Changing a nanobody at the surface of dUTP diphosphatase

The most distinctive residue of this site on dUTP diphosphatase is an aspartate, a negative charge in a loop that runs through a proline into a short hydrophobic strand. The binder is a 112-residue nanobody, numbered sequentially rather than by an antibody scheme. Every structure here, and every gain, loss or tie, is a computational estimate and not a measurement.

Target: MQREVPMKLSPGAIAPERAHPSDAGADLRALEDHVIDPGFLKLIDTGVALKIPVGCVGLVYARSSMGKIRVTLANGTGVIDSDYRGNIKVMLVNEGNDPFVITKAETKIAQLVIVPIILANFMTLDSKWDDTVRGTGGFGSTGQ

Starting nanobody: EVQLVESGGGLVQAGGSLRLSCVASGITISSHQMAWYRQPPGNERDWVATIKGEITVYADSVKGRFTVSRDNAKNTLYLQMNSLEPEDTATYYCWDQEAFIWGQGTLVTVSS

Co-folded model of the target and the binder:
């Protein structure tokens, strides 16, 4: 199912685009040229602003091709709120052995997924905590 | 089959010049970030130079002496090495960062 998401592009920006029709992520490209030396990071402007629908979030993920050369998002996953109207920016860190070159309007620097979310209201429970089969058994194992 | 094949290595006296070639087959490299690396005897592989589009970047040790370039019609990457020093002795490798492929290397020996 496809939904329309209003978009504003800075001059020279490229709209997010899926490489294949069934891809979950749309590629984000850089607005300007950059060179990121080994050990450094930069905040990269995509030139793309979105009106993400209320009840949805924009998630900015790393690309696997960049992971191979140890270029990653410094913040893990970017979170683009539905009321954010600025340009989407991507914080890249280069932990590799050579410069990472970004050419404007060409280099794909991240991918974007738009996901429906629950806008949770967190509350303190006054009553008995529910029992489940899982209980409190969750993440935290050392893999022993 | 996708390959990068380096050539142009050899023995040269200090102060001399060589031009290395890296011919790509099975892929088109014109838009790729390409690099030259070198591995001196008994040492780790070191980055030398990078090219993507019109952008070139060089290691400090080779700035002003080495020039990376590309001939898209021949699908070939070049490294022009001038004012060679004995420290430049190494096996030189072509690297296609986007295809994640190395060449097999070409040996450059610079005699004093």

The aspartate is target D98, which begins with a hydrogen bond to binder Y37. Binder W47 lies against target D98 and P99, CDR2 covers the strand around target V101, and CDR3 meets the target helix bearing K68 and I69. Each design is made from, and compared with, the incumbent, the best design so far.

Design 1. Two CDR2 changes come together, K52R and I55L. Binder K52 rests on target V101 and T103 and hydrogen-bonds to T107, while binder I55 touches target D33 and V101. Predicted binding is weaker. R52 keeps the lysine's contacts and adds a hydrogen bond to the V101 backbone, and L55 also reaches T103. The contacts do not explain the loss, and neither change can be blamed alone.

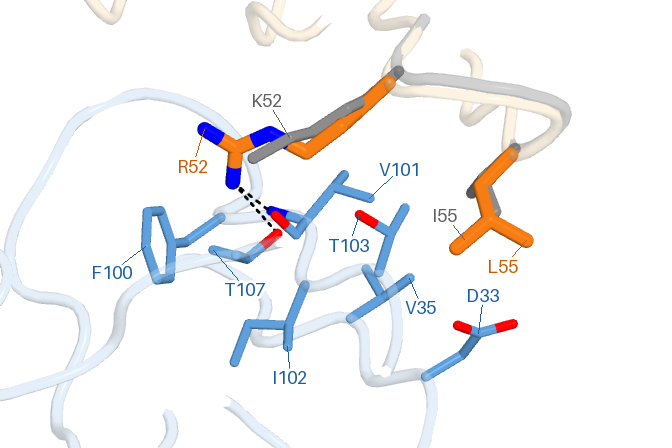
K52R and I55L near target D33, V101, T103 and T107, with old side chains gray, new ones orange and target residues blue. Only one of the repeated predictions is pictured each time, with dashes for its possible hydrogen bonds; only those that persist from model to model count as bonds in the text.

Design 2. K52H alone puts a shorter, mostly neutral ring in place of the lysine that spans target V101, T103 and T107. Predicted affinity falls sharply. No reliable bound arrangement emerges, so we can only suggest that histidine, in these surroundings, fails to replace the lysine's long reach.

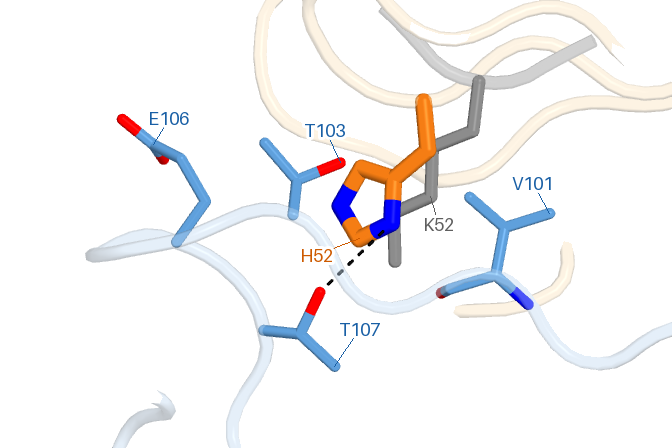
K52H beside target V101, T103, E106 and T107.

Design 3. K52E reverses the charge of the same lysine, the partner of target T107. The change is predicted to destabilize the complex greatly. The binder's placement is again uncertain, though repulsion from nearby target E106 is a plausible cause.

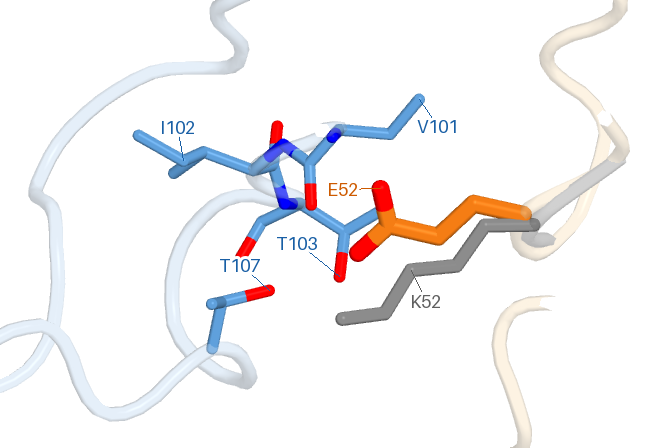
K52E laid onto the earlier design's pose, with target V101, T103 and T107.

Design 4. I55H replaces the CDR2 isoleucine lying against target D33 and V101. Predicted binding is much weaker. The model cannot place this variant with confidence; a polar ring may be a poor substitute for a compact hydrocarbon beside valine.

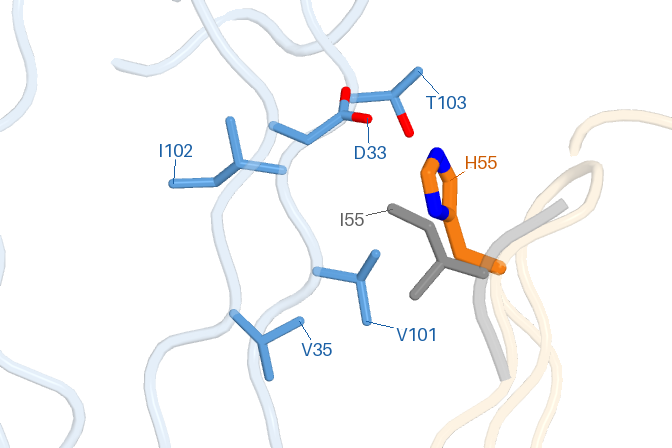
I55H near target D33, V35 and V101.

Design 5. I55F tries a nonpolar ring at that same contact with target D33 and V101. Predicted affinity drops a long way. F55 touches V35 and V101 but leaves D33. Binder Y37 gains target N97, while binder K52 loses target T103 and binder V57 loses target V35. The ring's bulk appears to displace its neighbors.

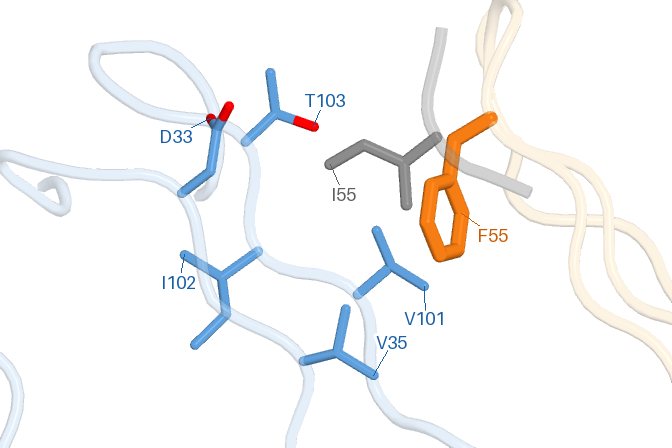
I55F among target D33, V35, V101 and T103.

Design 6. G53F adds a side chain to a CDR2 glycine that has no lasting contact with the target. It is predicted to stabilize the complex, and this design becomes the incumbent. F53 lies against target T103 and E106, and binder K52 now forms a salt bridge with E106. The ring probably covers unused surface and may help align the charge pair.

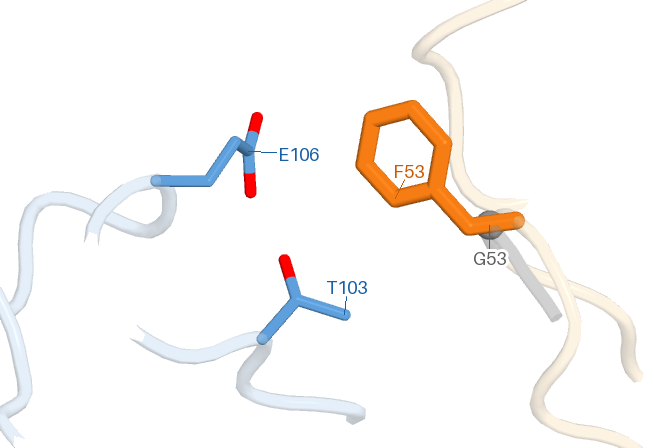
G53F with target T103 and E106.

Design 7. K52L removes the charge from the lysine, which now pairs with target E106 besides contacting V101, T103 and T107. Predicted binding weakens greatly. There is no dependable model of the complex, but a leucine side chain can supply neither the salt bridge nor the hydrogen bond, which likely matters.

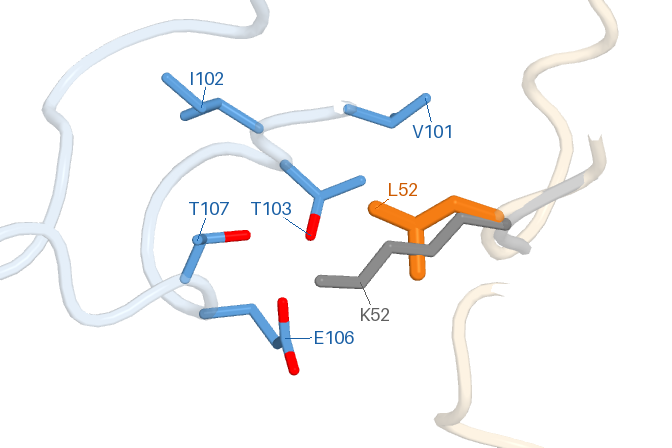
K52L superimposed on the earlier design's pose, near target V101, T103, E106 and T107.

Design 8. F53W enlarges the ring resting on target T103 and E106. A steep fall in predicted affinity follows. The variant settles into no convincing position, so the cause is uncertain; the double ring may be too large for this spot.

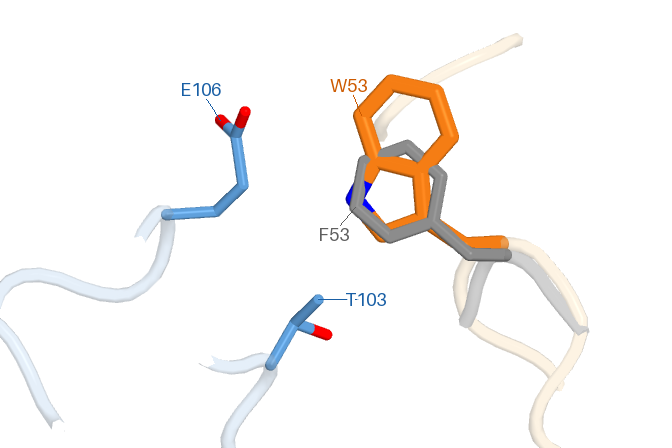
F53W next to target T103 and E106.

Design 9. S31F in CDR1 accompanies V57I in CDR2. Binder S31 only grazes target E106, and binder V57 sits on target V35 and P99. The pair is predicted to destabilize the complex strongly. F31 finds no stable partner, I57 keeps the valine's contacts, and binder I55 loses target D33. The added bulk gains no new contact, but we cannot say which change does the harm.

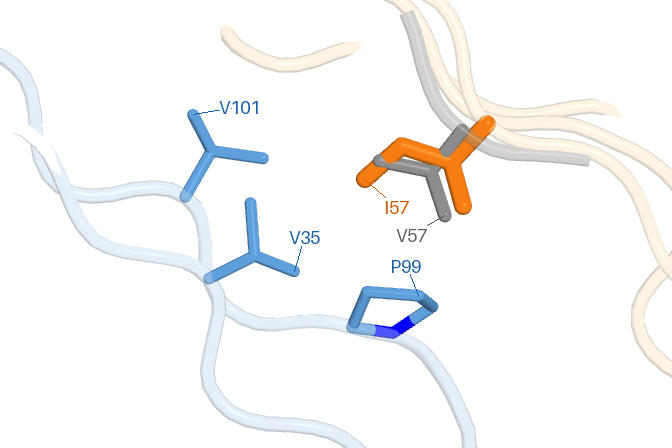
V57I beside target V35, P99 and V101.

Design 10. T50I and K52H are combined in CDR2. Binder T50 is at the edge of contact with target D98, P99 and V101; binder K52 engages target V101, T103, E106 and T107. Predicted affinity rises, and both changes pass to the new incumbent. I50 packs against P99, while H52 touches V101 and hydrogen-bonds to T103, giving up the salt bridge. Binder Q97 gains target F100, and binder Q33 loses its bond to the target P99 backbone. Since K52H fared poorly in design 2, histidine seems to depend on its surroundings, perhaps I50, F53 or both.

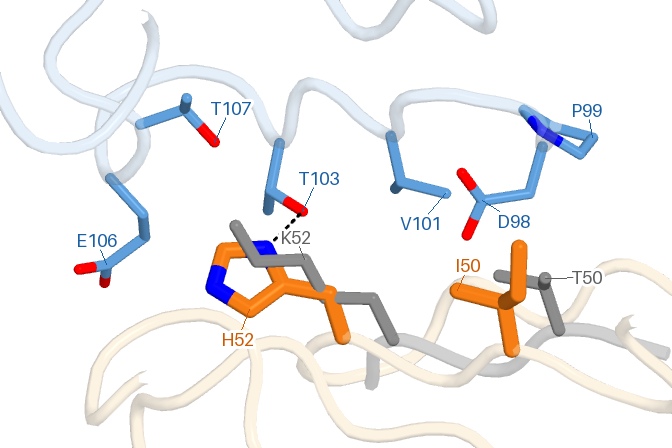
K52H and T50I along target D98, P99, V101, T103, E106 and T107.

Design 11. Q97R places a positive charge in CDR3, where the glutamine touches target I69 and F100. Predicted binding is stronger, and the change is carried forward. R97 retains I69, forms a salt bridge with target D98 and hydrogen-bonds to the P99 backbone. Binder I50 also gains target D98, and binder W95 gains target I69. Arginine likely suits the spot because its stem can lie on the isoleucine while its tip reaches the acid.

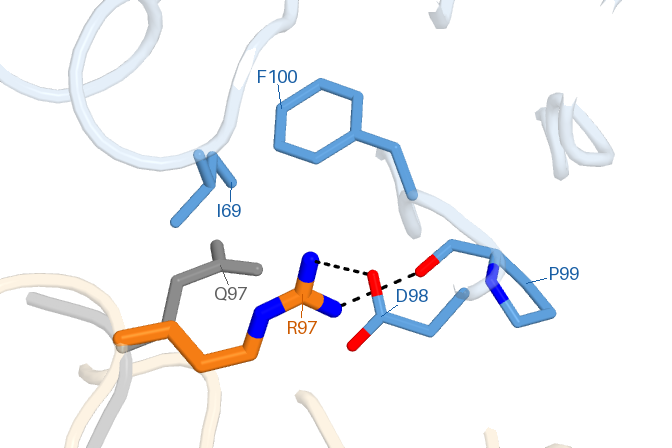
Q97R among target I69, D98, P99 and F100.

Design 12. I55L is paired with R97W. Binder I55 now contacts target D33, V101 and T103, and binder R97 links target I69, D98 and P99. Predicted affinity falls heavily. L55 keeps the same partners, whereas W97 lies on target I69, D98 and F100 without the salt bridge or hydrogen bond. Binder D46 comes close to the like-charged target D98, and the contacts just gained by binder I50 and W95 disappear. Losing arginine is the likelier cause, although the changes are not separated.

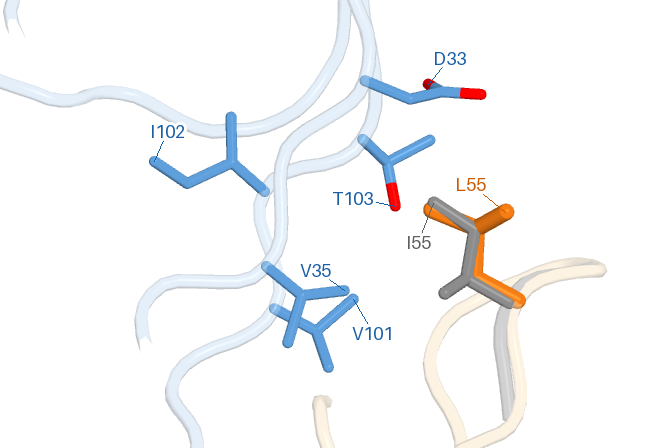
I55L near target D33, V101 and T103.

Design 13. I55F returns in the current background, replacing the isoleucine on target D33, V101 and T103. It is predicted to destabilize the complex. F55 trades T103 for V35, and binder H52 loses target V101 as binder I50 gains it. As in design 5, the ring seems to disturb the packing around it.

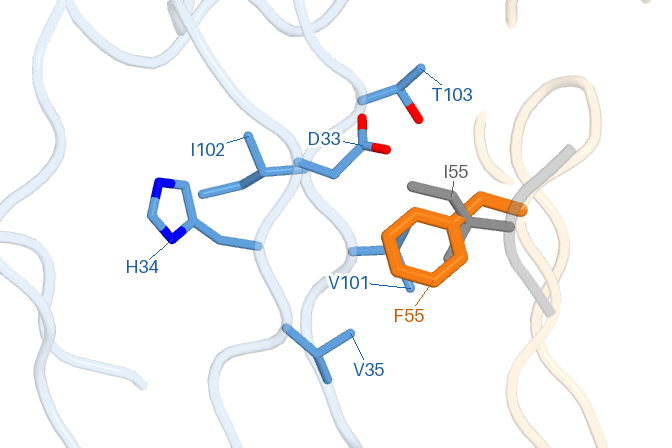
I55F with target D33, V35, V101 and T103.

Design 14. I50E substitutes an acid for the isoleucine against target D98 and P99. Predicted binding becomes far weaker. E50 leaves P99 and sits close to D98, where the charges presumably repel. Binder Q33 and R97 pick up hydrogen bonds, but binder W95 and F100 both lose target I69.

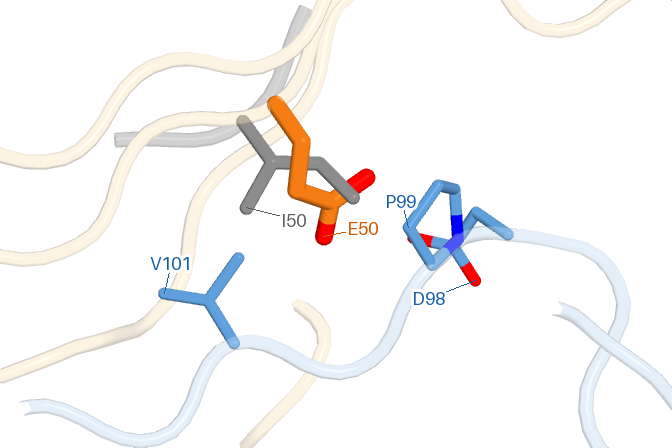
I50E beside target D98, P99 and V101.

Design 15. I50Y brings an aromatic side chain to the same contact with target D98 and P99. Predicted affinity falls. Y50 keeps both partners, yet binder W95 and F100 again lose target I69, and binder D46 approaches target D98. The larger residue may tilt CDR3 away from the helix.

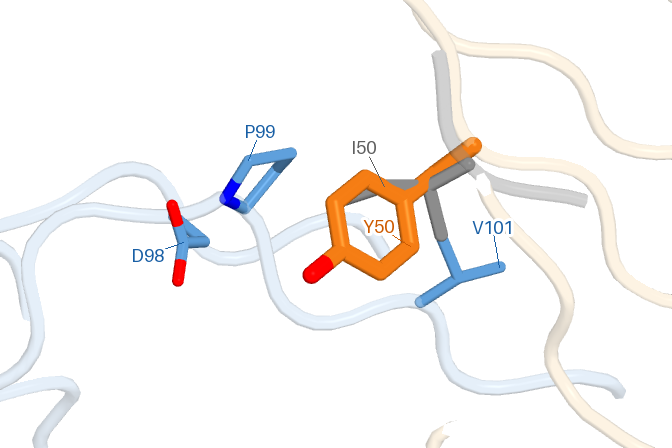
I50Y against target D98, P99 and V101.

Design 16. H52K restores lysine where histidine now touches target V101 and hydrogen-bonds to T103 and T107. The reversal is predicted to destabilize the complex severely. K52 regains the E106 salt bridge and bonds to T107 and the V101 backbone, but the hydrogen bonds to T103 are gone. Among other shifts, binder R97 loses the target P99 backbone, binder W95 loses target I69, and binder F100 loses target K68. With I50, F53 and R97 present, histidine apparently fits the whole interface better.

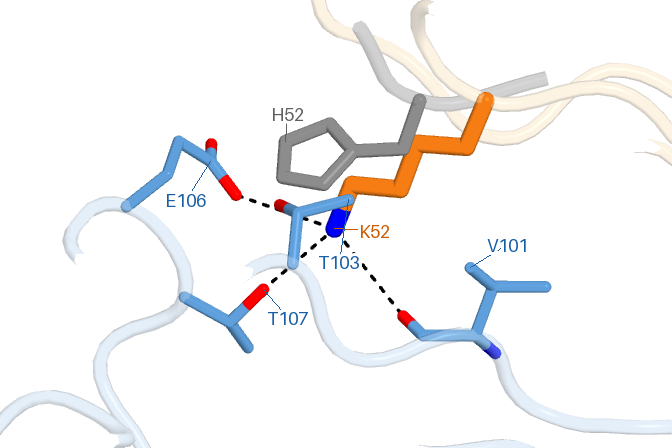
H52K near target V101, T103, E106 and T107.

Design 17. F100Y adds a hydroxyl to the binder's CDR3 phenylalanine, which lies on target K68 and I69. Predicted binding is essentially unchanged, and the incumbent stays. Y100 keeps both contacts, and its hydroxyl seems to find no partner.

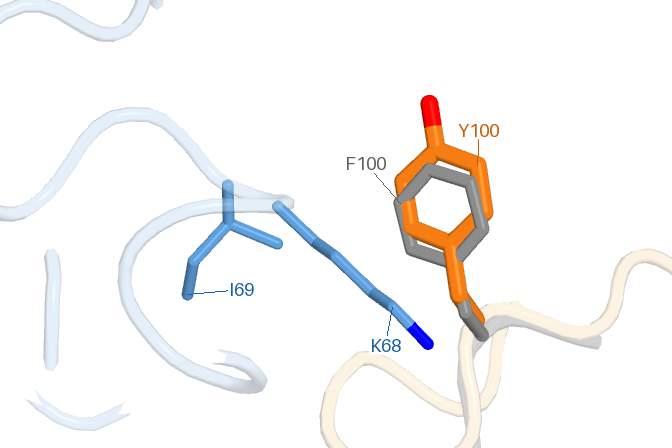
F100Y against target K68 and I69.

The best design overall is design 11, carrying T50I, K52H, G53F and Q97R. Its modelled interface is confident, and its predicted binding is far stronger than that of the starting nanobody.

Final nanobody: EVQLVESGGGLVQAGGSLRLSCVASGITISSHQMAWYRQPPGNERDWVAIIHFEITVYADSVKGRFTVSRDNAKNTLYLQMNSLEPEDTATYYCWDREAFIWGQGTLVTVSS

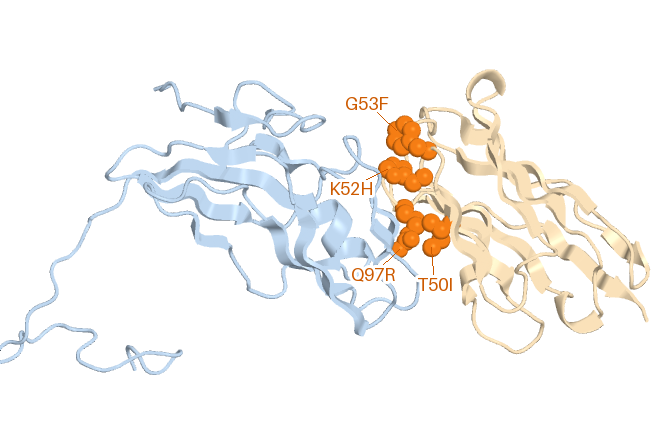
The final complex, with the target pale blue, the binder pale orange and side chains that differ from the start as orange spheres.

For this target, the predictions favor a binder that surrounds target D98 with a hydrogen bond from Y37, a positive charge from R97, and nonpolar packing from W47 and I50, which also cover target P99. Along the strand, they favor compact hydrophobic residues at binder 55 and 57, phenylalanine at 53 over target T103 and E106, and a hydrogen-bonding side chain at 52: lysine in the starting context, histidine in the final one. Binder Q33 bonds to the target V101 backbone, and binder E98 pairs with target R63, though neither is varied here. Against the target helix, binder W95 and either phenylalanine or tyrosine at 100 provide aromatic cover.

The predictions disfavor acids at binder 50 or 52, leucine at 52, rings at 50 or 55, and tryptophan at 53. They also caution against adding a local contact at the cost of CDR3's hold on target K68 and I69.